Substitutions in a minibinder against Thiomicrorhabdus TsaE

A phenylalanine on one of the target's helices marked the site, an aromatic ring amid charged side chains and loops. The target was TsaE from Thiomicrorhabdus, the ATPase subunit of the tRNA (adenosine(37)-N6)-threonylcarbamoyltransferase complex, and the binder was a 72-residue minibinder. All structures and binding outcomes here were computed, and none was measured.

Target sequence: MFQLCTEIELLDESESIDFAGFIAGLVDEMNGFEKGMIFYLYGDLGAGKSFFSRAFVQYYIPGQKVKSPTYTIVESYNFSTNTIHHLDLYRLCDPEELEYLAVRDLLKENFVALIEWPQKGAPILPPADVEFEFVYAPQGRIVKIKSISEKGKSLVEKIMLKTQ

Starting binder sequence: SEKERLLRELEWLKDYYEELKAAIYDYDEPVPVELDEEETDPQLRELYRRIEELAREIERKYGGDALEIVRR

Computed backbone of the complex, before any changes:
């Protein structure tokens, strides 16, 4: 399987918010919710994972208050027939806690999952479709985007066509 | 300029700190909050450390009171 990789510079907060809307728009174009799509969000504290997650949700649900699910582990946002599952695994002590939350039952159809700190959930988490890694840069951030699945490859192809 | 870049980064981190604190303590709205050096939450403590470090770098290089400003 051929894996696609690209990078985008995010020079300030506004560009980070615009990036989330850009990704959401592409997910819409490919009907990405229907069979589900899983995004792993990597990055250190303050790198942009939570900004991306909030802006992504607010693209579909304008004005929705989005709080990091630091203690609840999962917060779900429903709109139309679709759901966004926002996971923050930073405080996860044991990946087996995800089985108690029945994470696999959440990830059936008509969803996008945004998973922060996904390494904390290995090996229980299902694999990503796309990995986003937010990295501090001398100016702002760089987001590194890597396709993992065939659905992920389709999304990254669209990203590359619109940014290159 | 480098000063403007560092100030934008400081603002970005402070905005994140305020939003994270509101999420952790379930505030209805993000409000300006002071950086709390006695904070016990590990994410907020680490973010405080980074904000303080950056503010001191700005003061060291360019003078001024960046640390006092972000602590408001």
């Amino acid at each position: 399987m051929f894996q696609l990789c690209t990078e985008i510079e995010l020079l300030d907060e506004s560009e980070s918010i615009d990036f989330a809307g850009f990704i959401a728009g592409l997910v819409d174009e490919m009907n990405g919710f229907e069979k589900g799509m899983i995004f792993y969000l990597y990055g250190d504290l303050g790198a942009g994972k939570s900004f991306f997650s909030r802006a992504f949700v607010q693209y579909y649900i304008p004005g929705q208050k989005v709080k990091s699910p630091t203690y609840t582990i999962v917060e779900s946002y429903n709109f139309s027939t679709n759901t966004i599952h926002h996971l923050d695994l930073y405080r996860l002590c044991d990946p087996e806690e995800l089985e108690y939350l029945a994470v696999r039952d959440l990830l059936k159809e008509n969803f996008v999952a945004l998973i922060e700190w996904p390494q904390k959930g290995a090996p229980i988490l299902p694999p990503a479709d796309v990995e986003f890694e937010f990295v501090y840069a001398p100016q702002g951030r760089i987001v590194k985007i890597k396709s993992i699945s065939e659905k992920g490859k389709s999304l990254v192809e669209k990203i590359m066509l619109k940014t290159q | 300029s480098e000063k403007e870049r560092l100030l934008r980064e400081l603002e970005w981190l402070k905005d994140y700190y305020e939003e994270l604190k509101a999420a952790i303590y379930d505030y209805d709205e993000p409000v300006p909050v002071e950086l709390d050096e006695e904070e016990t939450d590990p994410q907020l403590r680490e973010l405080y450390r980074r904000i303080e470090e950056l503010a001191r770098e700005i003061e060291r290089k360019y003078g001024g009171d960046a640390l006092e400003i972000v602590r408001r």

In the starting model, binder helix 1 laid W12 and Y16 against that phenylalanine, target F51, and formed salt bridges from E9 to target R141 and from E19 to target R54. In the following binder loop, D26 paired with target K67 and D41 with target R91. Helix 2 met target D44, L45, Y90 and R91. Each trial was built on and compared with the best design so far, called the reference, which at first was the starting design.

Trial 1. D28T and P42S changed a binder loop residue that grazed target K65 and a helix 2 proline that brushed target Y90 and R91. With these substitutions, predicted binding went down. The variant could not be placed reliably, and such faint original contacts did not explain the loss. The rigid proline may have helped position its neighbours D41 and Q43, but its effect was not separated from that of D28T. Neither was kept.

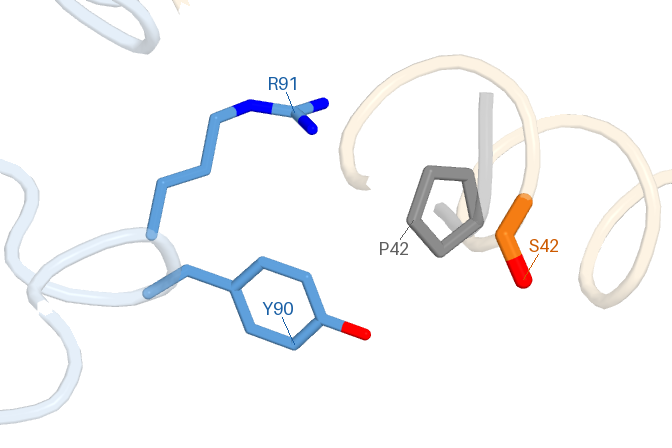
P42S near target Y90 and R91, with the variant laid onto the earlier design's pose and the old side chain in gray, the new in orange and target residues in blue. Dashes in these pictures mark polar contacts in a single prediction; some don't hold up in repeat predictions, and the text doesn't count them.

Trial 2. E19D and I24D altered helix 1, where E19 formed a salt bridge with target R54 and I24 rested against target Y71. Modelled binding by the variant trailed that of the reference, which was retained. No dependable binding arrangement emerged. Aspartate is one methylene shorter than glutamate and may have reached R54 poorly, while at position 24 it would have brought a charge into a nonpolar contact. Either could have been costly.

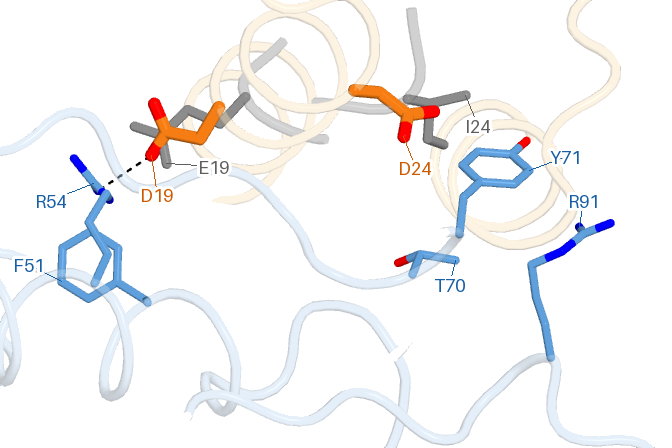
E19D and I24D, shown with target F51, R54, T70, Y71 and R91.

Trial 3. E18R reversed the charge of a helix 1 residue that had no persistent contact with the target. For this variant, computed affinity stayed about level with the reference. The arginine found no lasting partner either, suggesting that the position lay outside the interface and accepted either charge. The starting design remained the reference.

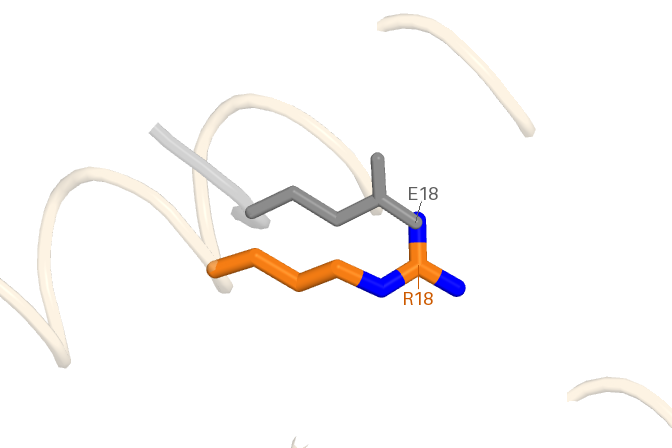
E18R on the binder, with no target residue near enough to be drawn.

Trial 4. Y16E and L20M replaced a helix 1 tyrosine lying against target G46 and F51 and a leucine that just reached target S68. Their predicted effect on binding, judged against the reference, was roughly neutral. E16 still touched F51 and added a salt bridge to target R141, while M20 skimmed target S50 and R54. Binder I24 lost its contact with target Y71. The new charge pair may have offset the lost packing. The substitutions were not carried forward.

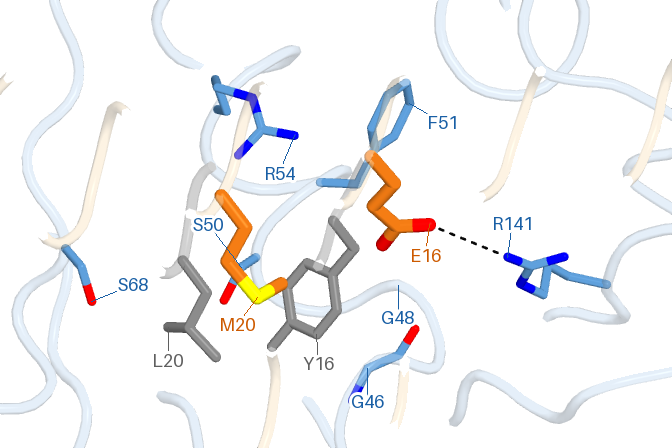
Y16E and L20M among target residues including G46, S50, F51, R54, S68 and R141.

Trial 5. W12F and Q43L involved both helices. W12 in helix 1 spread across target D12, E13, S16, F51, G140 and R141, and Q43 in helix 2 lay against target L45 and Y90 while hydrogen bonding to R91. Introduced into the binder, the pair gave a predicted affinity that was severely compromised, and it was dropped. The model offered no trustworthy placement. Leucine could not have made the glutamine's side-chain hydrogen bond, a plausible cause, although this trial alone could not divide the loss between the substitutions.

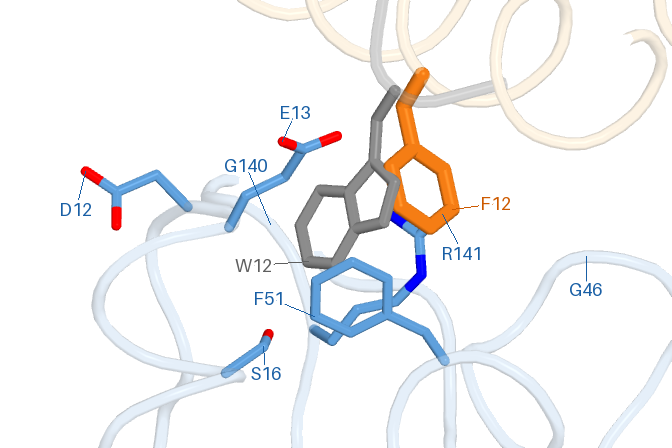
W12F, shown with target D12, E13, S16, G46, F51, G140 and R141.

Trial 6. E18R was tried again, now with R50K in helix 2. E18 had no regular partner, whereas R50 formed a salt bridge with target D44 and a hydrogen bond to the backbone of target L45. The computed binding call was an improvement on the reference. K50 kept the salt bridge without the hydrogen bond, and R18 remained unengaged. Elsewhere, binder L13 met target G46, binder Y16 left target F51, and binder E46 came near the like charge of D44. Since E18R alone had been neutral, R50K was the likelier source of the gain, though the contacts did not show why. This variant became the reference.

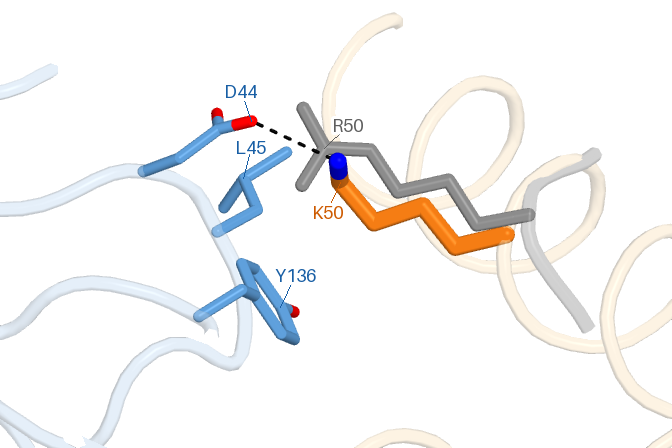
R50K beside target D44, L45 and Y136.

Trial 7. Y27M and K50M replaced a loop tyrosine that had a backbone hydrogen bond with target K67 and the lysine paired with target D44. Predicted binding stayed about where it was. M27 only grazed target K65, and M50 lightly touched target L45 and Y136. Among other shifts, binder D28 traded a backbone hydrogen bond to K65 for a salt bridge, and binder E46 no longer sat close to D44. These changes may have compensated for the lost interactions, so the bridge to D44 appeared dispensable in this setting. The reference was unchanged.

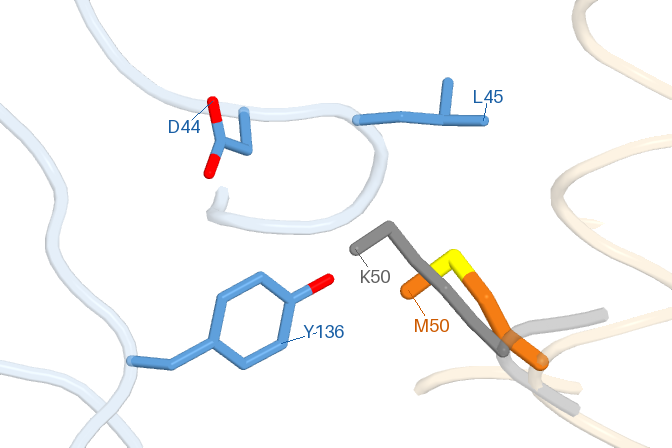
K50M beside target D44, L45 and Y136.

Trial 8. L13V shortened a helix 1 residue touching target G46, and D41E lengthened the loop residue paired with target R91. Computed binding by this variant trailed far behind that of the reference, and neither substitution was kept. Its position on the target was uncertain. Glutamate preserved the charge, so any harm at position 41 probably came from geometry. Valine, with its shorter reach and lower helix propensity, could also have contributed.

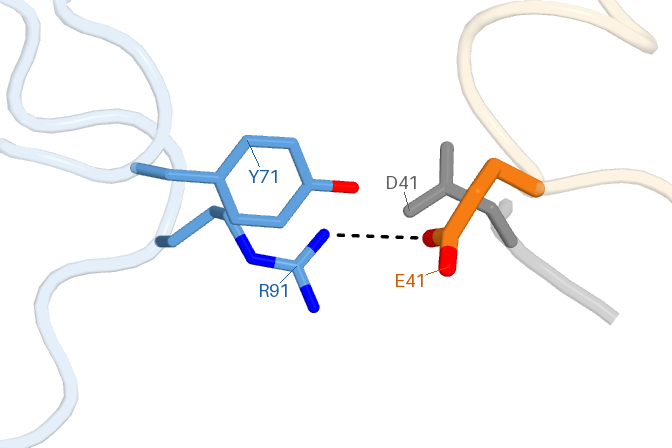
D41E, shown with target Y71 and R91.

Trial 9. I24L and D41S changed the helix 1 isoleucine against target Y71 and the aspartate bridging to target R91. For this variant, expected affinity fell relative to the reference, which stayed in place. New contacts could not be read with confidence. Serine lacked the charge for a salt bridge, which offered a likely explanation, but the different branching of leucine may also have mattered.

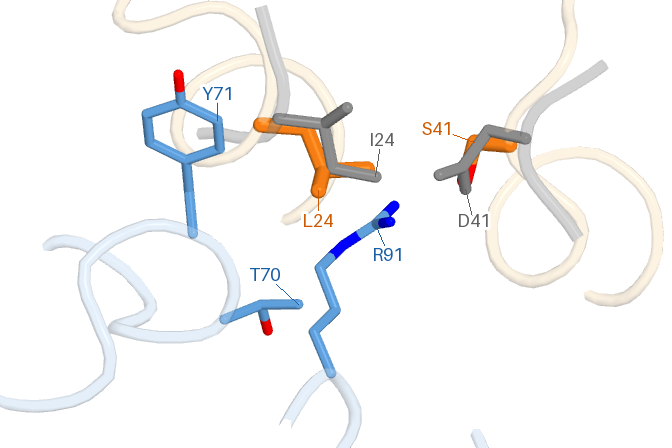
I24L and D41S near target T70, Y71 and R91.

Trial 10. E9Q and D41T exchanged two acidic residues for neutral polar ones. E9 in helix 1 had paired with target R141, and D41 in the loop with target R91. The modelled effect on binding was a large reduction, and the pair was discarded. No reliable complex was obtained. Glutamine and threonine can hydrogen bond to arginine but cannot balance its charge, so the binder had probably lost anchors in separate parts of the site. Their individual shares were unknown.

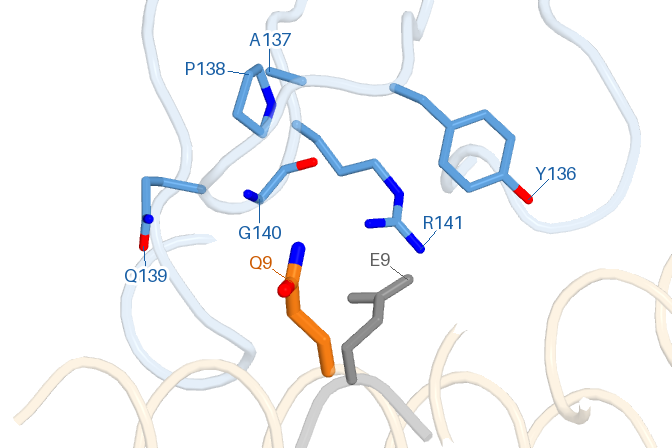
E9Q beside the target stretch from Y136 to R141.

Trial 11. A22Y enlarged a helix 1 residue in faint contact with target K67, and Q43E put a charge on the residue that sat among target L45, Y90 and R91. Together they gave a predicted affinity far below that of the reference and were not retained. The variant had no well-defined placement. Although glutamate might seem suited to R91, it lacks glutamine's hydrogen bond donor and is costly to shield from water. Crowding by the tyrosine was another possible cause.

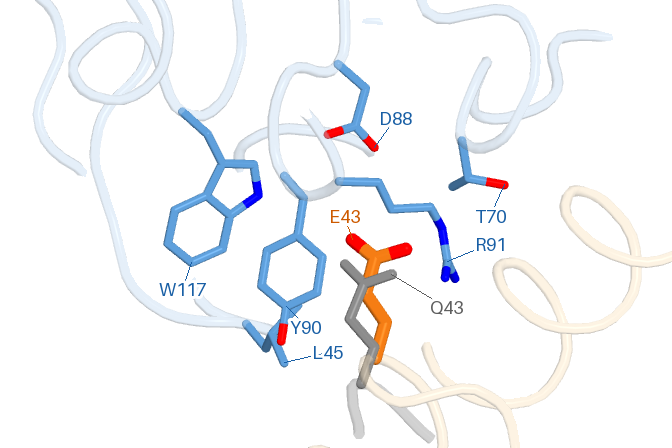
Q43E among target L45, T70, D88, Y90, R91 and W117.

Trial 12. D15N neutralised a helix 1 aspartate that had no stable contact in the reference, and L47V shortened a helix 2 leucine that brushed target L45. The binding call, as predicted by the model, was an improvement. N15 hydrogen bonded to target E13 and V47 settled more closely against L45, while binder L13 lost contact with target G46. D15 had been near the like charge of E13 in the starting model, so an amide plausibly suited that spot, but the closer packing of V47 could equally have helped. Both entered the new reference.

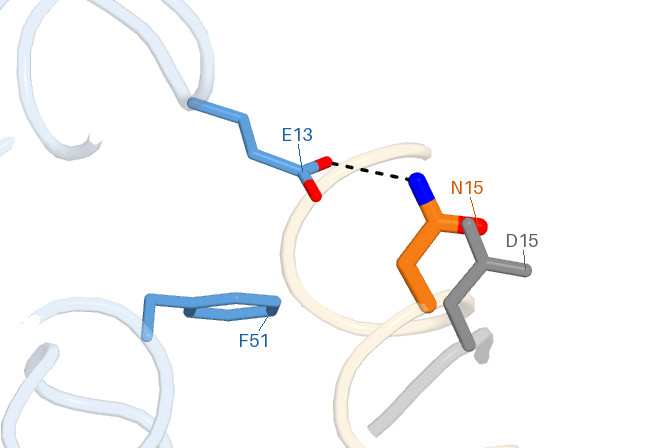
D15N, shown with target E13 and F51.

Trial 13. N15P and E19N altered successive turns of helix 1. N15 hydrogen bonded to target E13, and E19 paired with target R54 while lying near the negative charge of E13. Predicted binding went down sharply, and the reference stood. The model could not settle on a binding arrangement. Proline lacks a backbone amide hydrogen and may have distorted the helix, and asparagine at position 19 could not have sustained the salt bridge.

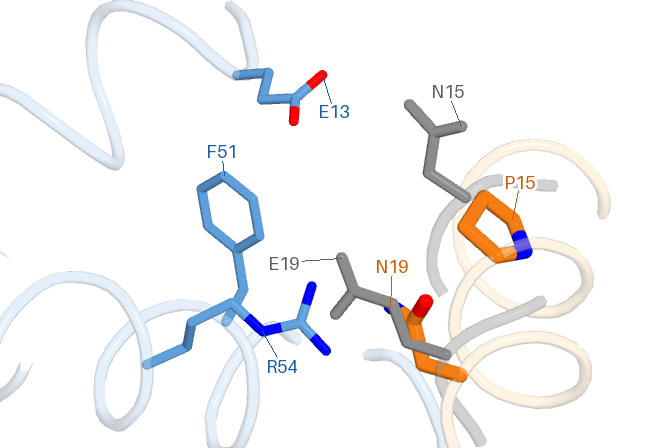
N15P and E19N near target E13, F51 and R54.

Trial 14. W12F was made alone, at the tryptophan that covered target D12, E13, F51, G140 and R141. Computed binding by this variant surpassed that of the reference. F12 touched only E13 and F51, and binder N15 lost its hydrogen bond to E13 as binder L13 left target Y136. Farther along, however, binder L20 met target T70, binder I24 met target R91, and binder Q43 gained a hydrogen bond to T70. The smaller ring may have let the binder seat more closely at that end of the site. The result also pointed to Q43L as the likelier problem in trial 5, although the background had differed. W12F was carried forward.

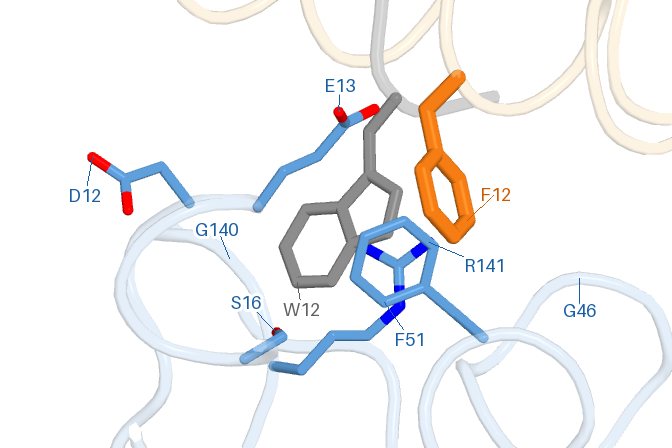
W12F among target residues including E13, F51, G140 and R141.

Trial 15. F12W and E19I replaced the phenylalanine against target E13 and F51 and the glutamate paired with target R54. For this variant, predicted affinity fell far below the reference, and neither was kept. The binder shifted on the target. W12 regained a broad footprint and I19 lay against F51 and R54 without a salt bridge. Binder N15 and Y16 gained hydrogen bonds, but L20 and I24 withdrew from target T70 and R91. Undoing trial 14 presumably explained part of the fall, and losing the charge pair probably deepened it.

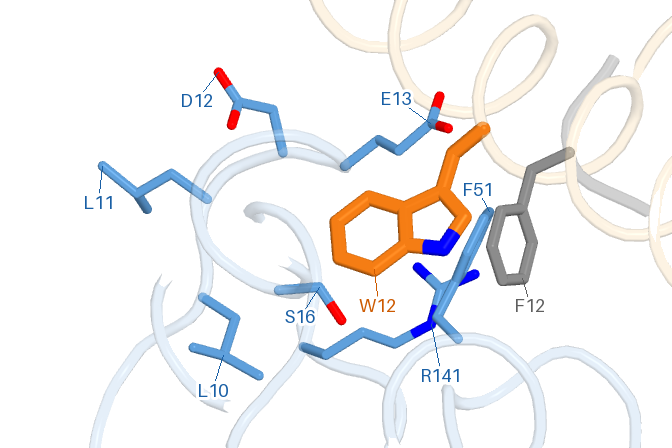
F12W, shown with target L10, L11, D12, E13, S16, F51 and R141.

Trial 16. F12W was combined with D26A, changing the ring on target E13 and F51 and the loop aspartate that bridged to target K67. The computed effect on binding, judged against the reference, was a large reduction. W12 again spread widely, A26 made no lasting contact, and binder L20 and Q43 lost their hold on target T70. The bulkier ring and the missing salt bridge probably both contributed, though D26A was never tried alone. The reference was retained.

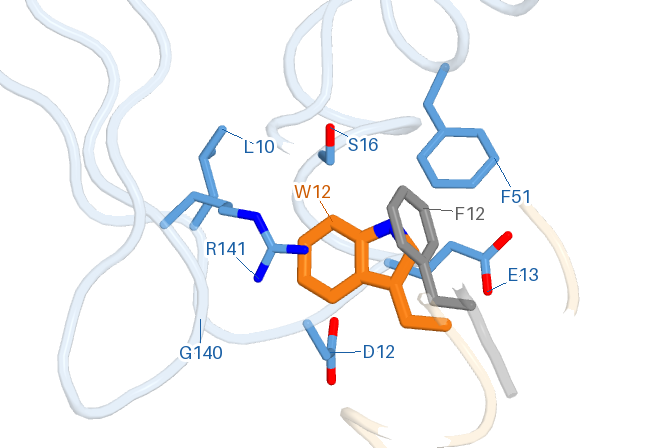
F12W among target L10, D12, E13, S16, F51, G140 and R141.

The best design overall came from trial 14 and carried W12F, D15N, E18R, L47V and R50K. Its predicted binding was far better than that of the start, and its interface was modelled with confidence.

Final binder sequence: SEKERLLRELEFLKNYYRELKAAIYDYDEPVPVELDEEETDPQLREVYRKIEELAREIERKYGGDALEIVRR

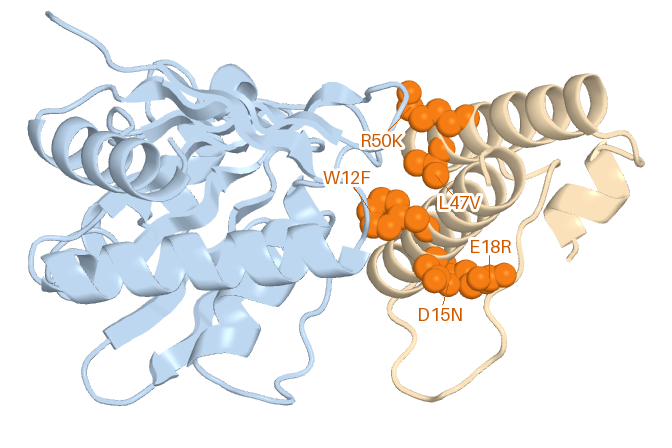
The whole final complex, with the target in pale blue, the binder in pale orange and side chains that differ from the start as orange spheres.

Against this target, the predictions favored acidic binder residues facing basic target residues: E9 to R141, E19 to R54, D26 to K67 and D41 to R91. They also favored glutamine at binder position 43, hydrogen bonding to target T70 and R91. Every variant that altered one of these fared worse, even with charge conserved, although each carried a second substitution. The cleanest preference was for phenylalanine over tryptophan at position 12, against target E13 and F51, despite its smaller footprint. Asparagine at 15 and valine at 47, the latter against target L45, were favored as a pair, and lysine appeared preferable to arginine at 50. Binder positions 16, 18, 20 and 27 tolerated the changes tried. The predictions argued against neutralising or resizing the salt-bridging acids, placing leucine or glutamate at 43, and putting proline within helix 1.